Q: The target is transcription elongation factor Spt5 from Thermofilaceae: MEPVSAQKSPRFYAFRVTAGQEYNVAHLLYNRASKGRYRVNSIVVVPGVKGLVFIECEAIYEAQKLVAGMKHVRGAVKGAISFEEMESFIKPKPVVEIVRVGDVVEIIRGPFAGMRGKIVSIDPARNEVKVELAEAVYVLPVTINAEDIKVVKRAGE

The starting minibinder is: NLYQKLLKIPMSSQNGEKGPIIINIVVDLDDEEDREYLEEMEKEHEKFEKEYEKIKKRGDPNSKEELIRLERKTILKLLRKQLKFIKSLLAKQ

Structure prediction before any mutation:
Amino acid sequence: MEPVSAQKSPRFYAFRVTAGQEYNVAHLLYNRASKGRYRVNSIVVVPGVKGLVFIECEAIYEAQKLVAGMKHVRGAVKGAISFEEMESFIKPKPVVEIVRVGDVVEIIRGPFAGMRGKIVSIDPARNEVKVELAEAVYVLPVTINAEDIKVVKRAGE
Amino acid sequence: NLYQKLLKIPMSSQNGEKGPIIINIVVDLDDEEDREYLEEMEKEHEKFEKEYEKIKKRGDPNSKEELIRLERKTILKLLRKQLKFIKSLLAKQ
């Protein structure tokens, strides 16, 4: 009998791995999981995060069974990670926090999609940027939602 | 019939090999809701693959960061869909 309270939102457990081996470890764990019976919901390597592999399961002993004797695994990180904490860790930084005035961007959604221009101002509170378009017909800078742009060229590059 | 599927998402920094997320899905193919869940996961993975290849083909200096953002967003979507499905299974008890 498995009561609902004992099967709350899944938890994540981080394991330290040799830097540069994150994908290799995840693949080895995947192969082991596919050949055995493990109560594991996912194995996650977060892009851009080095030295960690995350295992989603009900309790750490399930993750420890899966990683037992695995090459490149150095040990568990203390504590369970809630789903909400894991979401925050994986979530990309808002674009408005990573762009700078002078960056050349391309607009990817809306009536100006496909056009390029230079950021002339940034409003983090409104999640907006003003872009001076490089269109043949001159227009005033346009206000674009920061999530509707992508950086093509950094300022000074 | 019970069906188990493991999904992988390629990382841009890993020689183009299989990706870093693996989801261990157990579904009953006779159950309509379980079939719908599996189809949703497969559609999201296909959408990711198409967008990933577009960005990879450009190969410019900014594409690496773009792929990382796409991978992170995709991981979040898949984990959320799996959580919703798991909660649905528990509610059937």
């Amino acid at each position: 009998m498995e009561p609902v309270s004992a099967q709350k939102s899944p938890r994540f457990y981080a394991f330290r791995v040799t830097a540069g081996q994150e994908y290799n470890v995840a693949h080895l764990l995947y192969n082991r999981a596919s050949k055995g019976r493990y109560r594991v919901n996912s194995i996650v390597v977060v892009p851009g995060v080095k030295g960690l592999v995350f295992i989603e399961c009900e309790a750490i002993y399930e993750a420890q069974k899966l990683v037992a004797g695995m090459k490149h695994v150095r040990g568990a990180v203390k504590g369970a990670i809630s789903f909400e904490e894991m979401e925050s860790f994986i979530k990309p930084k808002p674009v408005v926090e990573i762009v700078r005035v002078g960056d050349v961007v391309e607009i990817i959604r809306g009536p100006f999609a496909g056009m390029r221009g230079k950021i002339v101002s940034i409003d983090p509170a409104r999640n907006e940027v003003k872009v001076e378009l490089a269109e043949a017909v001159y227009v005033l800078p346009v206000t674009i939602n920061a999530e509707d742009i992508k950086v093509v060229k950094r300022a000074g590059e | 019939n019970l069906y188990q599927k493991l999904l992988k998402i390629p990382m841009s920094s890993q020689n183009g090999e299989k990706g870093p997320i693996i989801i261990n899905i157990v579904v009953d193919l006779d159950d309509e809701e379980d079939r719908e869940y599996l189809e949703e996961m497969e559609k999201e993975h296909e959408k990711f693959e198409k967008e990933y290849e577009k960005i990879k083909k450009r190969g410019d200096p900014n594409s690496k960061e773009e792929l990382i953002r796409l991978e992170r967003k995709t991981i979040l979507k898949l984990l959320r869909k799996q959580l919703k499905f798991i909660k649905s299974l528990l509610a059937k008890q």

A: All structures and binding outcomes here are computed predictions, not measurements.

Q: In the binder's second helix, R72 lies against target P47, I90 and P92 and hydrogen-bonds to the backbones of P47 and I90. What does R72L do?

A: It underperforms the starting design by a wide margin in silico. No reliable binding arrangement emerges, possibly because leucine lacks arginine's reach and hydrogen-bonding tip.

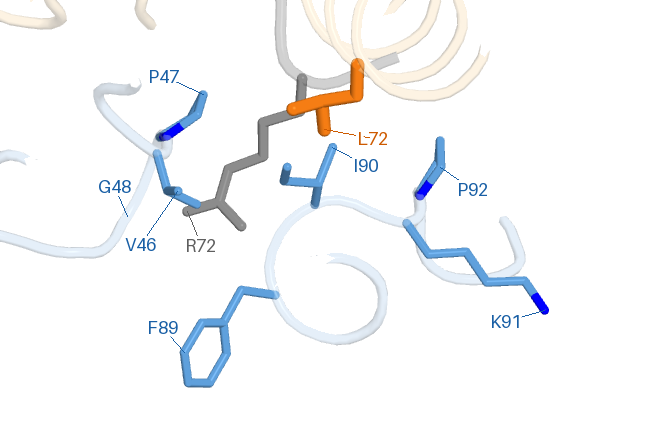
R72L near target P47, I90 and P92, with the old side chain gray, the new one orange and target residues blue. Throughout, dashed lines are the polar contacts of just the one model drawn; only those that persist from model to model count as bonds in the text.

Q: Binder I23, in the second strand, only grazes target N41 and S42. How does I23L fare?

A: It ties with the start. Leucine is just as peripheral, and binder K8 loses its hydrogen bond to target H27 without evident cost.

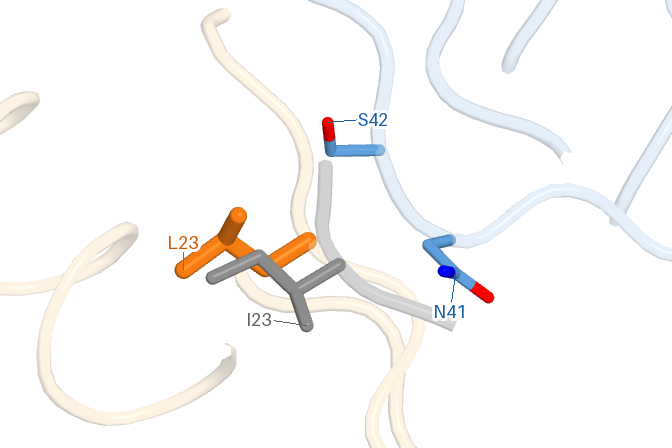
I23L beside target N41 and S42.

Q: What about I75F, where the second helix meets target P47 and I90?

A: Predicted binding holds steady, so the start remains the current lead. Phenylalanine touches target V44 and I90. Binder Q4 and L6 gain contacts while K8, I68 and E71 lose some, perhaps an even trade.

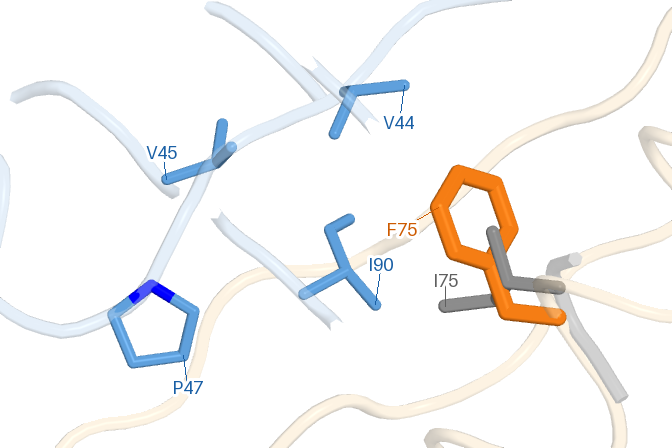
I75F with target V44, P47 and I90.

Q: Farther along that helix, L83 touches target P10 and F83. What happens with L83K?

A: This variant outperforms the start in silico and becomes the current lead. Lysine keeps the contact with target F83 but leaves P10, and binder K73 gains a salt bridge to target E147. These contacts don't clearly explain the gain.

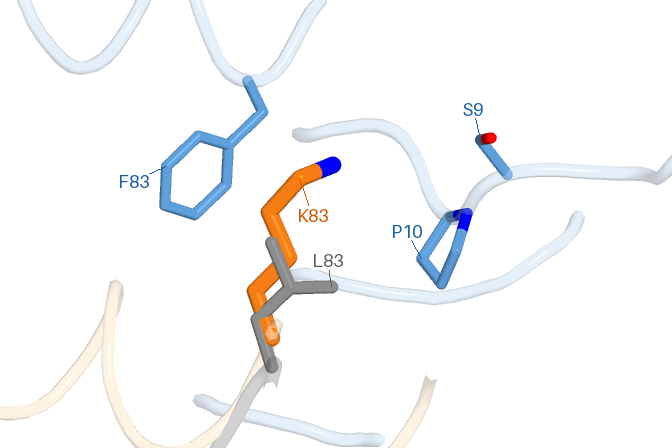
L83K near target S9, P10 and F83.

Q: With K83 carried forward, binder R72 bonds to the target backbone at P47, F89 and I90. How does R72Q compare?

A: It underperforms the current lead. Glutamine retains only the contact with target P92. Although polar, it is probably too short to make arginine's backbone bonds.

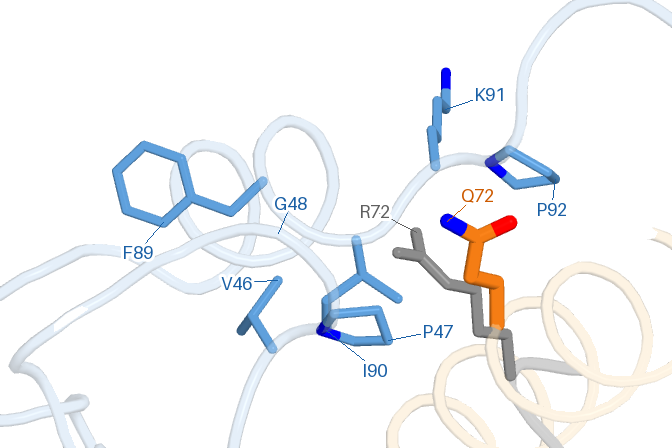
R72Q among target P47, F89, I90 and P92.

Q: Binder R80, also in the second helix, rests on target F83 and forms a salt bridge with E87. And R80N?

A: The variant underperforms in silico. Asparagine still touches F83 and hydrogen-bonds to E87, suggesting that a neutral partner serves this acidic residue less well than a positive one.

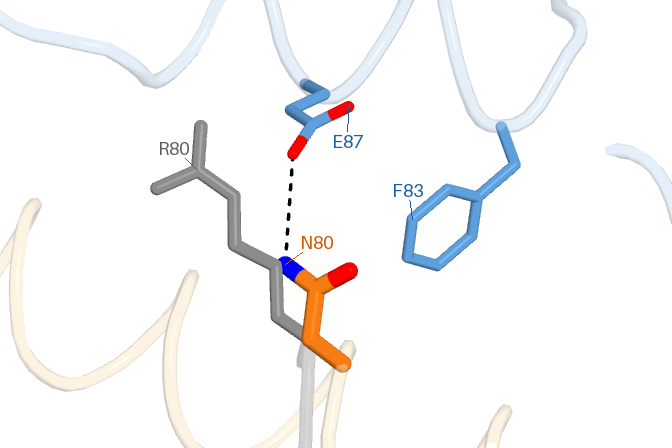
R80N with target F83 and E87.

Q: Binder I23 still just brushes target N41 and S42. What does I23L do alongside K83?

A: It comes out level with the current lead and is not kept. Leucine remains marginal. Elsewhere, binder K18 and P20 gain contacts, while K73 loses its salt bridge.

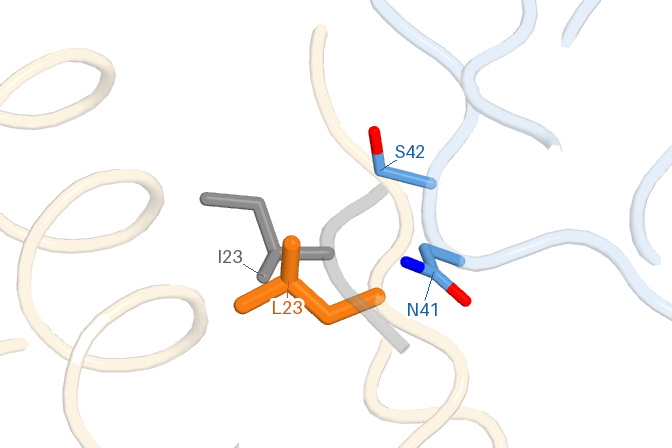
I23L next to target N41 and S42.

Q: In the second helix, L79 sits against target F12, V44 and F83. What comes of L79M?

A: Methionine underperforms leucine here. It keeps target F12 and F83 and reaches M86 and I90, but leaves V44. Branched leucine may fit this hydrophobic patch better than a longer, more flexible chain.

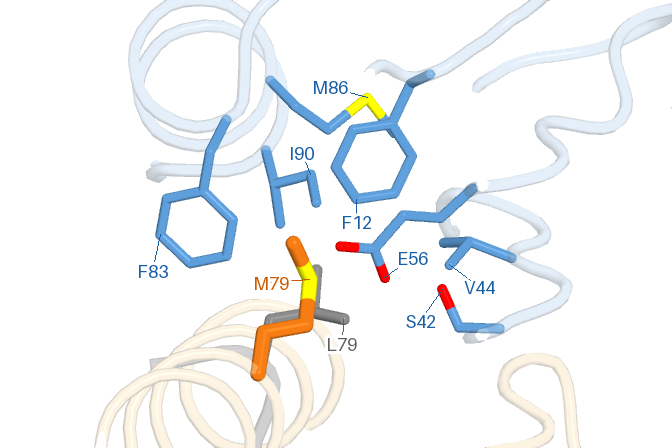
L79M amid target F12, V44, F83, M86 and I90.

Q: How about R72I, replacing the binder arginine that bonds to target P47, F89 and I90?

A: It underperforms the current lead severely in silico. Isoleucine touches only target P92, the binder shifts, and binder R69 loses its contacts with target P92 and K93. All three replacements point to a need for arginine's long reach to the backbone.

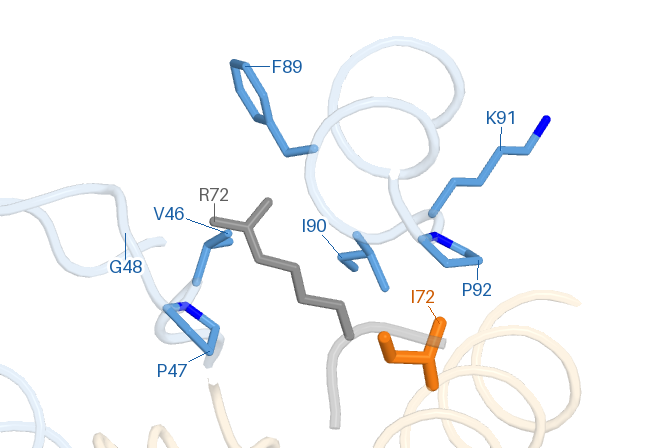
R72I near target P47, F89, I90 and P92.

Q: In the second strand, N24 hydrogen-bonds to the backbone of target V40 and pairs backbone to backbone with N41. What does N24Y do?

A: This mutation underperforms by a large margin. Tyrosine lies against target Y30, A33 and I43, both hydrogen bonds disappear, and the binder moves. The bulky ring probably cannot fit where asparagine secures the strand pairing.

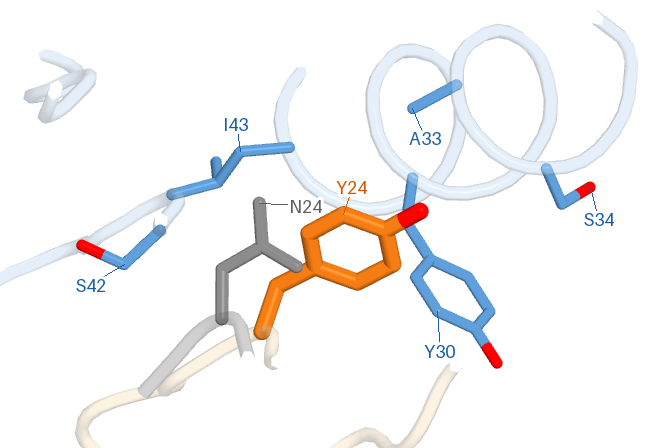
N24Y with target Y30, A33 and I43, the old binder overlaid on the new pose.

Q: Binder Q82, in the second helix, touches target N41 and bonds to its backbone. How does Q82R fare?

A: In silico, it underperforms the current lead. Arginine still hydrogen-bonds to N41, though no longer to its backbone, and adds a salt bridge with target E56. These favorable-looking contacts leave the decline unexplained.

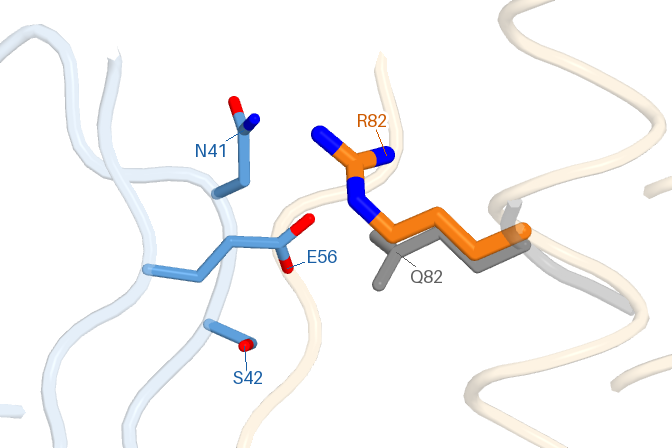
Q82R beside target N41, S42 and E56.

Q: And Q82F, at that same contact with target N41?

A: Predicted binding is essentially unchanged. Phenylalanine rests against N41 without a hydrogen bond, so glutamine's backbone bond appears dispensable.

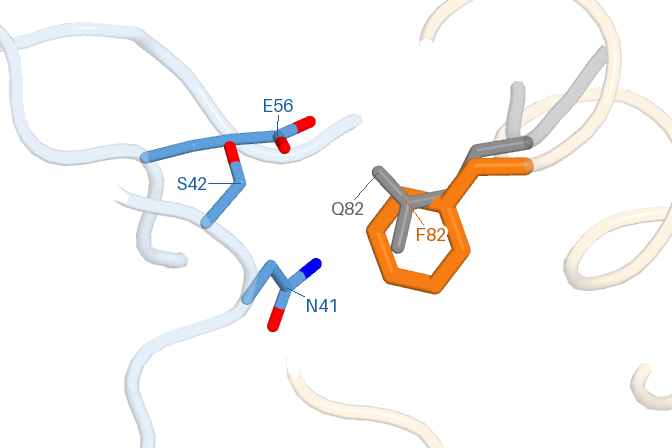
Q82F beside target N41, S42 and E56.

Q: Earlier in the second helix, E66 lies just within reach of target K150. What follows from E66R?

A: The variant matches the current lead. Arginine puts a positive charge near K150, and binder K73 loses its salt bridge. This edge may be exposed enough for like charges to avoid each other.

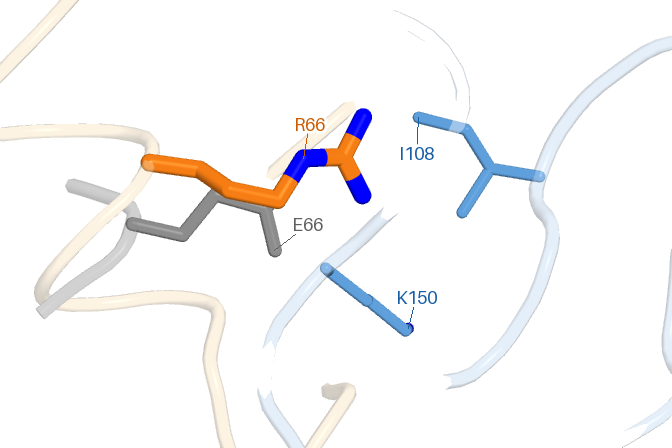
E66R with target I108 and K150.

Q: The binder still has Q82, bonded to the backbone of target N41. What about Q82Y?

A: It neither outperforms nor underperforms. Tyrosine contacts and hydrogen-bonds to target E56. Binder K18 gains a contact while N24 and L79 lose some packing, so the changes may cancel.

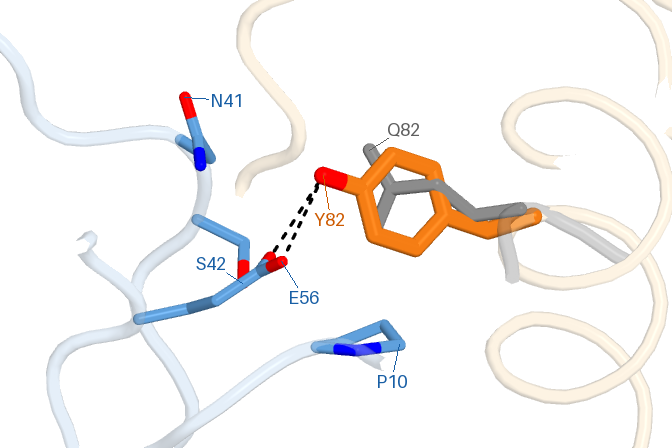
Q82Y near target P10, N41, S42 and E56.

Q: Binder I68, in the second helix, leans on target P47. How does I68T compare?

A: It performs about the same in silico. The smaller threonine scarcely reaches P47, while binder L6 and I86 pick up target A33 and V4, respectively. The original contact seems nonessential.

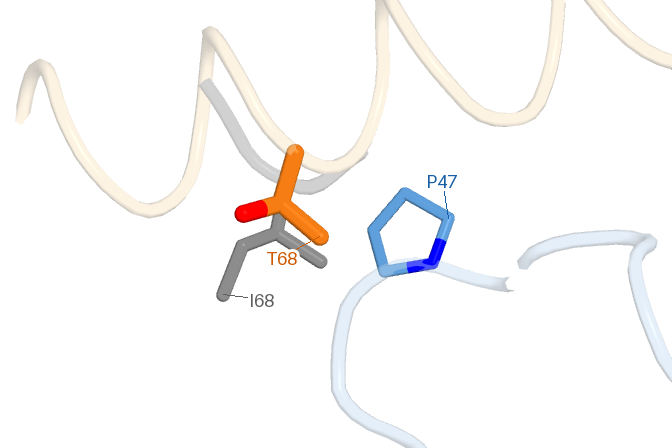
I68T next to target P47.

Q: In the second strand, P20 makes only glancing contact with target Y23. What does P20M do?

A: It outperforms the current lead in silico and takes its place. Methionine settles against target Y23, A26 and H27, and its backbone hydrogen-bonds with V45. Binder P10 and K18 also meet target Y23, although binder K73 loses its salt bridge. The longer side chain likely fills space along the target helix, and removing proline frees a backbone NH, which may help strand pairing.

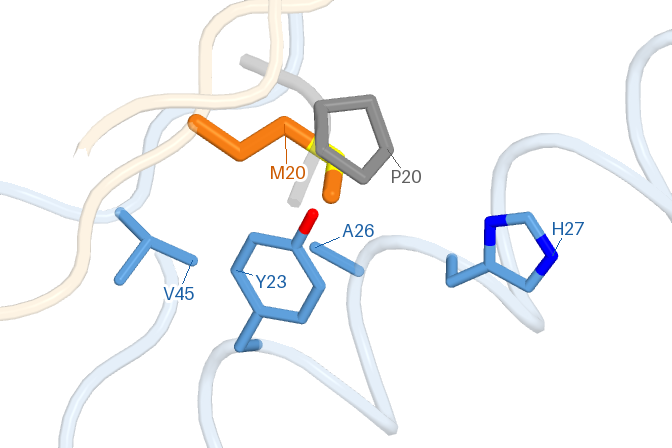
P20M with target Y23, A26, H27 and V45, the old binder overlaid on the new pose.

Q: Which design is best overall?

A: The one carrying L83K and P20M. It far outperforms the start in silico, with a confidently predicted interface: NLYQKLLKIPMSSQNGEKGMIIINIVVDLDDEEDREYLEEMEKEHEKFEKEYEKIKKRGDPNSKEELIRLERKTILKLLRKQKKFIKSLLAKQ

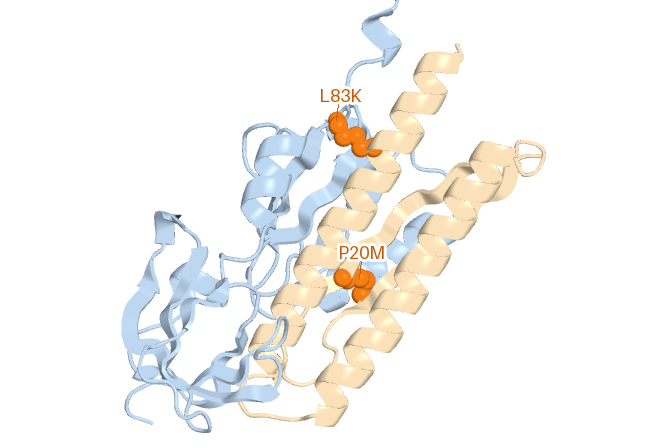
The final complex, with the target pale blue, the binder pale orange and the L83K and P20M side chains as orange spheres.

Q: What does this target want from a binder?

A: The predictions favor a strand that pairs with target N41, I43 and V45. On that binder strand, they favor methionine at 20 against the target helix, hydrophobic I21 and I22 (neither varied here), and small, polar N24.

On the binder's second helix, they favor R72 reaching the target backbone, L79 in the hydrophobic patch around target F12, positive R80 opposite target E87, and lysine over leucine at 83. Binder positions 23, 66, 68 and 75 tolerate the mutations tried, and 82 accepts aromatic rings.

The largest predicted losses come from a hydrophobic replacement for R72 or a bulky ring at 24. R72Q, L79M, R80N and Q82R are also disfavored, even where they add contacts.